# Minibinder design against a Pseudonocardiaceae anti-sigma factor antagonist

Target sequence: MTQSRTVGGGTPPVDVPARIPPSAVQDHPGVDGFRITVDHAPHRRCAMREETGVPEPSAALASVQVDRSDGVVVLRVSGELDASSADELARPLKSALVDGVRGVVVDLTQVRFLGSAGLESLVTGSKRADGLGVPLLVVAVGRAVLRPIEATGLTAVFTLAETLEEALGRI

Starting binder: SMTLSQDKTKYAKLAAAIFKDFPELLRVVHTDGEKANGLILTIDALIRELMATDDMIEAKEAARRAGIANPDDD

In silico complex, binder last:
């Protein structure tokens, strides 16, 4: 009964790690990428009826919820940050990092995979934050995000916190 | 008896070798735009494999603890 699979599932060769087989490419990830209740500036009065959280899962592998309070911007990231989805973080992060903001928190608690493009977005954000003198904290507690950060030698590049509450308290 | 520990050390060394100078690699691949897209995907594959390997090592470690208290191989 023991399936000692020396499975290729753990070691795709040099090819793209298609968790989704290439032949199963549904070719239209955009079909599921419909996000009706994205985190817009919620104080734009789109609050009550914008909360239609029942739709089909988006084709985008990641989504970002933006909360603004007291001059602090919190970006809550969910899903997988890879080359196809990293813009879901990069765009709101760039928008959040502006003069006059007291601080920005990127909460990666719900991220299941942090790839190179997500790491690049965070590194770029860190440089931008340094240039503005705006604190940027990254909440990273699970293996899905800490391991990539450690493995790529970026631990010292980010100001890491274990909880959103800790990050907010350090702003 | 140290196979799981040796596996962790081996993969830590592999990760260190693969990601040597990663901040500079990251700058190069993302500065050159689409030229490095294949390298970006390959890096992501290696990260996923490293995490899967970590999970497998932890699962073996958990089974070893259970086996010590209740060694069933069925």
């Amino acid at each position: 009964m023991t399936q000692s699979r020396t499975v290729g599932g753990g070691t795709p060769p040099v090819d793209v790690p298609a968790r989704i087989p290439p032949s199963a490419v549904q070719d239209h990830p955009g079909v599921d990428g419909f996000r009706i209740t994205v985190d817009h500036a919620p104080h734009r009065r789109c609050a009550m009826r914008e909360e239609t959280g029942v739709p089909e899962p988006s084709a985008a592998l990641a989504s970002v919820q933006v909360d603004r309070s007291d001059g602090v911007v919190v970006l809550r990231v969910s899903g997988e940050l890879d080359a196809s989805s990293a813009d879901e973080l990069a765009r709101p992060l760039k928008s959040a990092l502006v003069d006059g903001v007291r601080g920005v928190v990127v909460d990666l608690t719900q991220v299941r995979f942090l790839g190179s493009a997500g790491l690049e977005s965070l590194v770029t954000g860190s440089k931008r934050a340094d240039g503005l003198g705006v604190p940027l904290l990254v909440v990273a507690v699970g293996r899905a995000v800490l391991r990539p950060i450690e493995a790529t030698g970026l631990t010292a590049v980010f100001t890491l916190a274990e909880t959103l509450e800790e990050a907010l308290g350090r702003i | 008896s140290m196979t799981l520990s040796q596996d962790k050390t081996k993969y830590a060394k592999l990760a260190a070798a693969i990601f040597k100078d990663f901040p500079e690699l990251l700058r190069v691949v993302h500065t050159d735009g689409e030229k490095a897209n294949g390298l970006i995907l390959t890096i992501d594959a290696l990260i996923r494999e490293l995490m899967a390997t970590d999970d497998m090592i932890e699962a073996k470690e958990a089974a070893r603890r259970a086996g010590i208290a209740n060694p069933d191989d069925d």

All structures and binding effects here are computed estimates that would need confirming by experiment.

## 1. Asp44Leu/Ala45Tyr/Asp54Glu

Asp44Leu/Ala45Tyr/Asp54Glu was a predicted loser against the parent sequence and could not be placed reliably on the target. Binder Asp44, in helix 2, had hydrogen-bonded to the backbone of target Ser116, which a leucine side chain cannot do. Binder Ala45 had made no steady contact, while Asp54 had paired with target Arg147. The lost hydrogen bond was a plausible but unisolated cause.

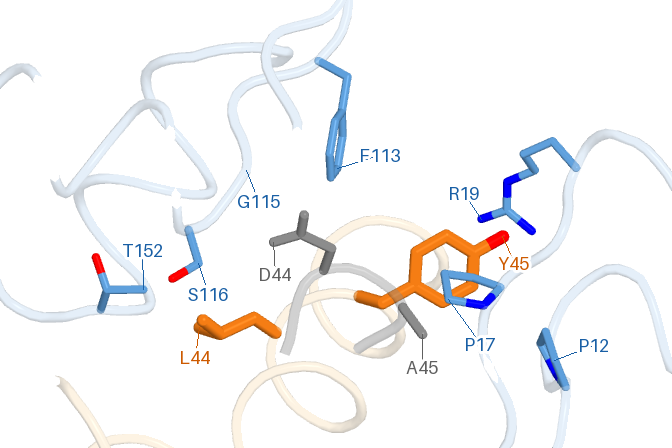
Asp44Leu and Ala45Tyr near target Phe113, Gly115 and Ser116, with old side chains gray, new ones orange and target residues blue. The close-ups each come from a single predicted structure, whose polar contacts are dashed; only those that persist from model to model count as bonds in the text.

## 2. Phe22Gln/Leu41Tyr/Asp54Asn

For Phe22Gln/Leu41Tyr/Asp54Asn, predicted affinity was lower, and the binding mode was uncertain. Binder Phe22, in helix 1, had rested on target Leu119, Thr152 and Leu154, a largely nonpolar patch probably ill suited to glutamine. Asn54 also gave up the charge facing target Arg147. Binder Leu41 had had no regular partner.

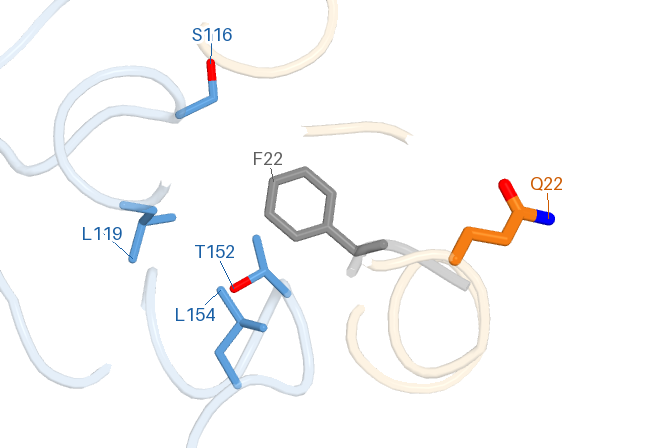
Phe22Gln beside target Leu119, Thr152 and Leu154.

## 3. Ile40Asn

With Ile40Asn, the binder was predicted to grip the target worse, and no dependable pose emerged. Binder Ile40, in helix 2, had only grazed target Ala83 and Ser116, so its contacts explained little. Asparagine may have supported the helix or its nonpolar packing less well.

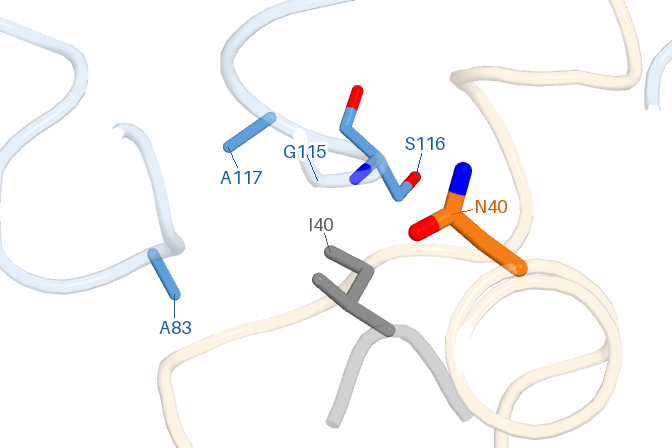
Ile40Asn near target Ala83, Ser116 and Ala117.

## 4. Asn37His

The binder bearing Asn37His performed like the parent sequence in the predictions and was not kept. Neither side chain engaged the target steadily from this helix 2 position.

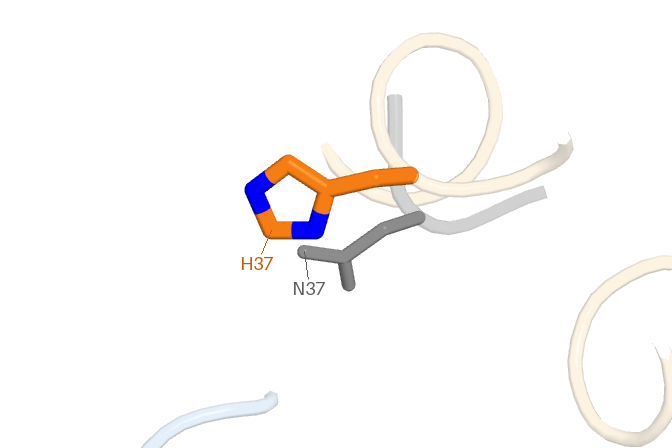
Asn37His, with no target residue close enough to draw.

## 5. Ala15Gly/Asp54Leu/Glu58Ala

The Ala15Gly/Asp54Leu/Glu58Ala mutant's affinity was estimated to be far below that of the parent sequence, with no trustworthy placement. Binder Asp54 and Glu58 had formed salt bridges with target Arg147 and Arg143, respectively, and removing both together may have been costly. Glycine could also have loosened helix 1, where binder Ala15 had brushed target Ala151.

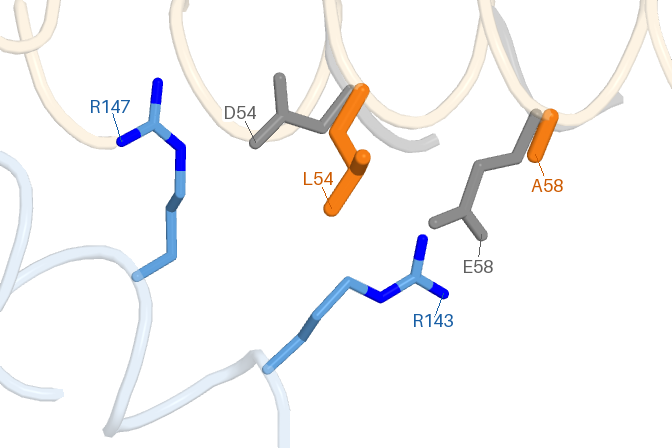
Asp54Leu and Glu58Ala opposite target Arg143 and Arg147.

## 6. Phe19Tyr/Leu50Arg/Met51Leu

Phe19Tyr/Leu50Arg/Met51Leu was a heavy loser for predicted binding, leaving the complex ill defined. Binder Phe19 had lain against target Ala151 and Thr152, and binder Leu50 and Met51 against target Arg147. Arg50 may have been repelled by that arginine, though the added hydroxyl at 19 or branching at 51 could also have mattered.

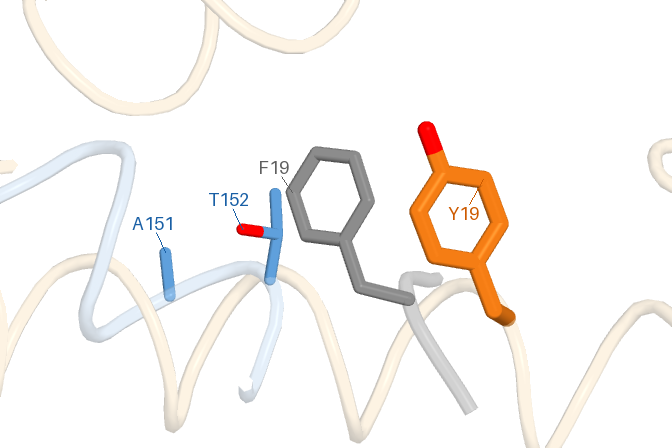
Phe19Tyr beside target Ala151 and Thr152.

## 7. Asp54Glu

For Asp54Glu alone, predicted affinity was far higher, and this mutant became the parent sequence. Binder Asp54 had bridged only to target Arg147. Glu54, one methylene longer, packed against that arginine and formed salt bridges with both it and Arg143, suggesting that reach mattered.

The pose also moved. Binder Lys10, Leu14 and Ile18 picked up target Val31, Phe34 and Ala151, respectively. Binder Phe19 left target Ala151, binder Pro23 left target Leu154, and binder His30 lost its hydrogen bond to target Ser116. The gain implied that mutant 1 had suffered from its other mutations.

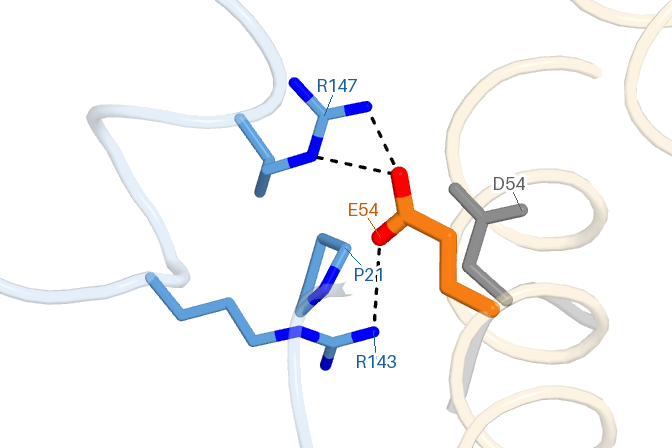
Asp54Glu with target Arg143 and Arg147.

## 8. Phe22His

With Phe22His, the modelled grip was far worse, and the binder found no reliable position. Its Phe22 had nestled among target Ser116, Leu119, Thr152 and Leu154. Histidine kept a ring but was smaller and more polar, so this single mutation suggested that the patch needed hydrophobic bulk.

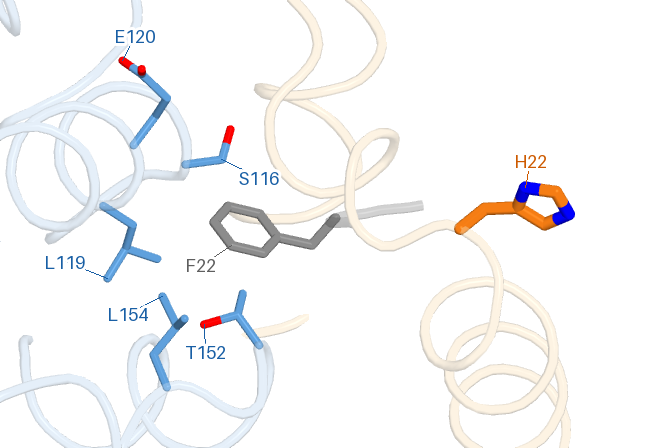
Phe22His among target Ser116, Leu119, Thr152 and Leu154.

## 9. Ala45Asp/Glu54Asp/Met56Gln

The binder bearing Ala45Asp/Glu54Asp/Met56Gln badly underperformed the parent sequence in the predictions, with its placement in doubt. Shortening residue 54 undid the previous gain and probably cost the double salt bridge. Asp45 also put a charge where binder Ala45 now touched nonpolar target Ile36. Binder Met56 had made no lasting contact.

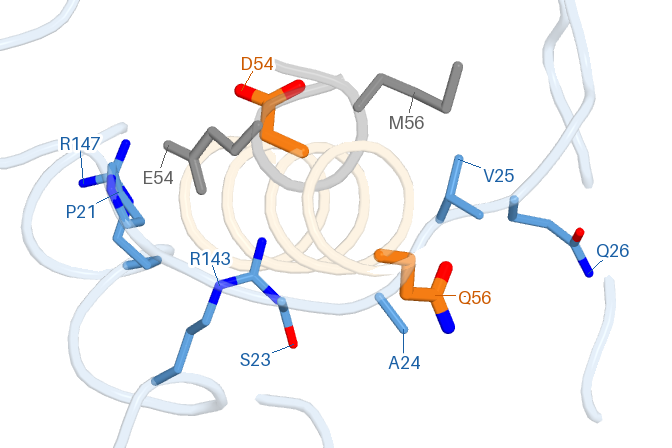
Glu54Asp and Met56Gln, with target residues including Pro21, Arg143 and Arg147.

## 10. His30Asn/Glu61Arg/Asn70Gly

The His30Asn/Glu61Arg/Asn70Gly mutant's affinity was estimated to be much lower, and no convincing complex formed. In the binder's loops, His30 had skimmed target Glu120 and Thr124, and Asn70 had had no steady partner. Binder Glu61, in helix 2, had touched target Ile20. These modest contacts did not explain the drop, although the charge reversal may have contributed.

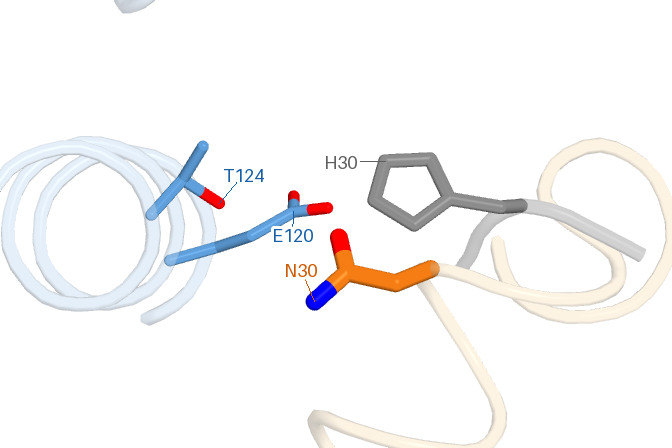
His30Asn near target Glu120 and Thr124.

## 11. Phe19His/Met56Gln/Glu58Gln

Phe19His/Met56Gln/Glu58Gln was a predicted winner, and all three mutations passed into the parent sequence. Binder Phe19 had been leaning on target Pro12 and Pro13. In a shifted pose, His19 instead made a backbone-to-backbone hydrogen bond with target Ala151, so any benefit from its side chain was probably indirect.

Binder residue 56 still lacked a steady contact, and residue 58 traded a faint touch on target Ile20 for one on Arg143. Binder Phe22 gained target Val123, while binder Lys10 lost target Val31. No single mutation could be credited.

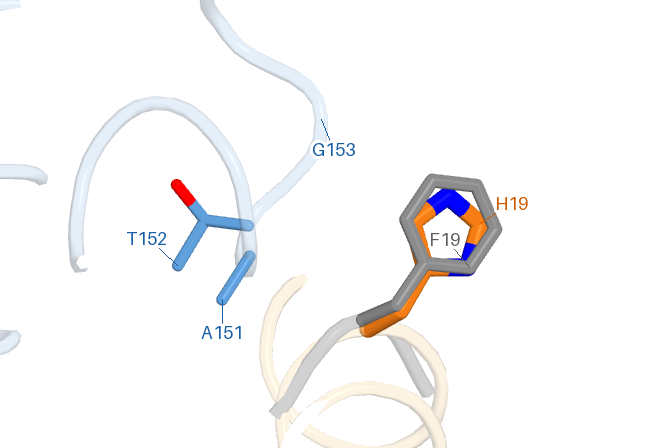
Phe19His alongside target Ala151, Thr152 and Gly153.

## 12. Ala12Val/Phe22Glu/Glu54Lys

For Ala12Val/Phe22Glu/Glu54Lys, computed affinity fell far below that of the parent sequence, and the pose was unresolved. Binder Glu22 brought a charge to the hydrophobic site around target Leu119, Val123 and Leu154, while binder Lys54 replaced the acid pairing with target Arg143 and Arg147 with a like charge. Either could have been damaging. Binder Ala12 had not engaged the target consistently.

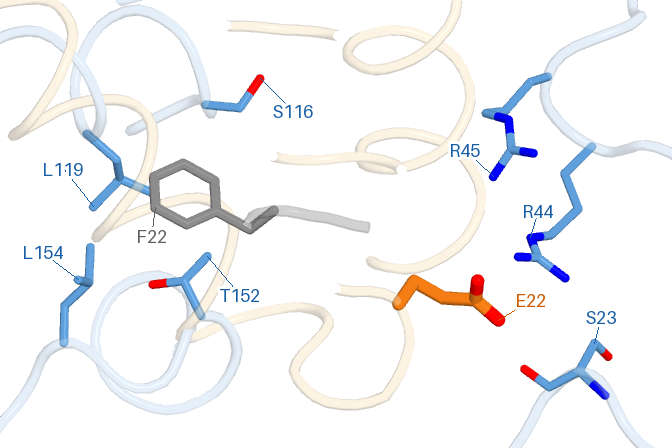
Phe22Glu near target Ser116, Leu119, Thr152 and Leu154.

## 13. Leu26Val/Arg48Leu/Glu54Tyr

With Leu26Val/Arg48Leu/Glu54Tyr, the binder was expected to grip about as well as the parent sequence, which was retained. Binder Val26 only grazed target Glu120, Val123 and Lys127, whereas leucine had packed against the first two. Binder Leu48 kept target Phe113 but lost the salt bridge to target Glu80.

Binder Tyr54 lay against both target arginines without salt bridges, while the pose shifted and binder Phe22 gained target Glu120. Aromatic rings can interact favorably with arginine, which may have compensated.

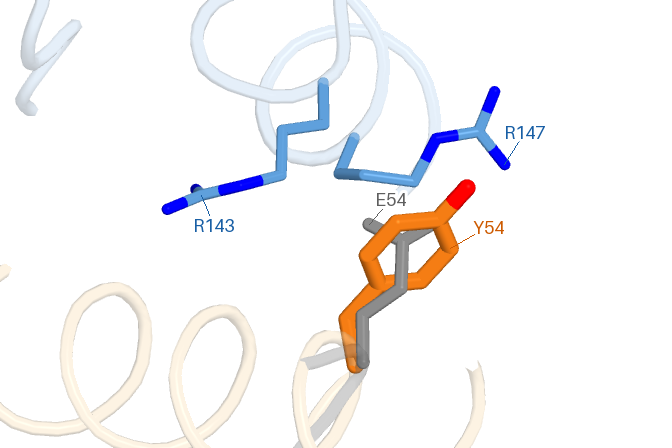
Glu54Tyr against target Arg143 and Arg147.

## 14. Met51Tyr/Glu54Trp/Glu61Leu

The binder bearing Met51Tyr/Glu54Trp/Glu61Leu was predicted to match the parent sequence and was not adopted. Binder Met51 had touched target Arg143 and Arg147. In an altered pose, Tyr51 contacted target Phe113, Arg143, Ala144 and Pro148 and hydrogen-bonded to the backbones of Leu114 and Ala144. Binder Trp54 packed against both arginines, and residue 61 had no steady contact before or after. The new interactions may have just offset the lost salt bridges.

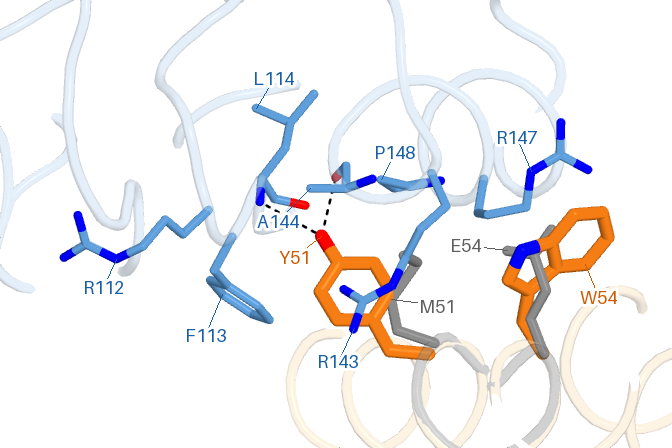
Met51Tyr and Glu54Trp among target Phe113, Leu114, Arg143, Ala144, Arg147 and Pro148.

## 15. Tyr11Arg/Asn37Asp/Leu39Ile

The Tyr11Arg/Asn37Asp/Leu39Ile mutant's affinity was estimated to be close to that of the parent sequence, which stayed. Binder Arg11 placed a like charge near target Arg147, which tyrosine had brushed. Binder residue 37 remained unengaged, and Ile39 lost leucine's faint contact with target Ser116. As the pose moved, binder Glu54 and Asp55 lost their salt bridges to target Arg143. The contacts did not explain why this was tolerated.

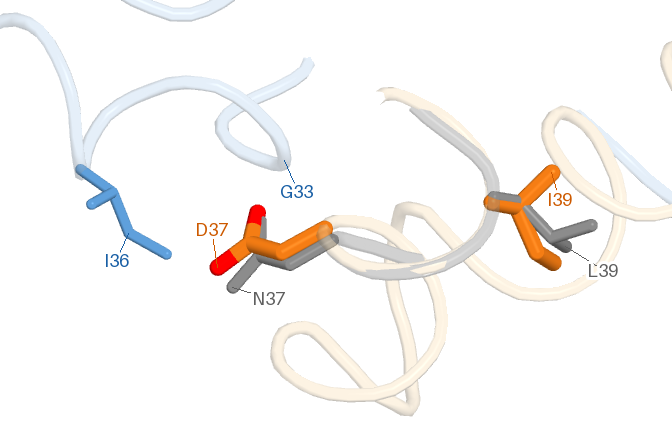
Leu39Ile and Asn37Asp near target Gly33 and Ile36.

## Overall design and target preferences

The best design was mutant 11, carrying Phe19His/Asp54Glu/Met56Gln/Glu58Gln relative to the start. It was predicted to bind far better than the starting binder, through a confidently modelled interface.

Final binder: SMTLSQDKTKYAKLAAAIHKDFPELLRVVHTDGEKANGLILTIDALIRELMATEDQIQAKEAARRAGIANPDDD

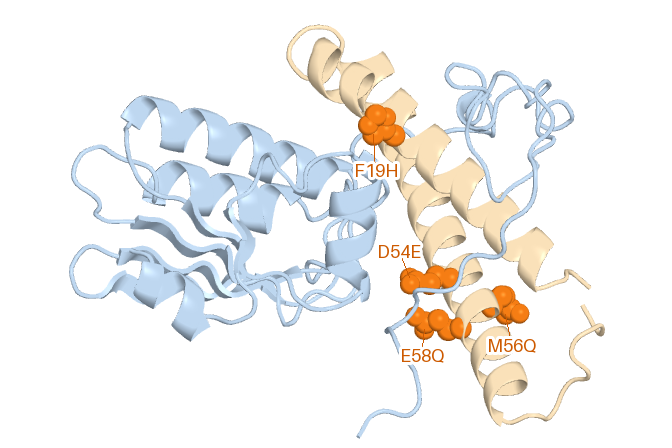
The final complex, with the target pale blue, the binder pale orange and side chains that differ from the start as orange spheres.

On binder helix 1, the predictions favored hydrophobic Phe22 against target Leu119, Val123, Thr152 and Leu154. It was flanked by binder Ile18 and Leu26, with the backbone of His19 bonded to target Ala151.

On helix 2, they favored keeping nonpolar Ile40 and Ile47 and hydrogen-bonding Asp44 around target Phe113 to Ala117. At binder position 54, glutamate reached both target Arg143 and Arg147, supported by binder Met51 and Asp55. Tyrosine or tryptophan at 54 was tolerated alongside other mutations, as was losing binder Arg48's bridge to target Glu80.

The predictions argued against polar residues at binder position 22, asparagine at 40 and the shorter aspartate at 54. Less certainly, they disfavored leucine at 44 and positive charges at 50 or 54, facing the target's arginines.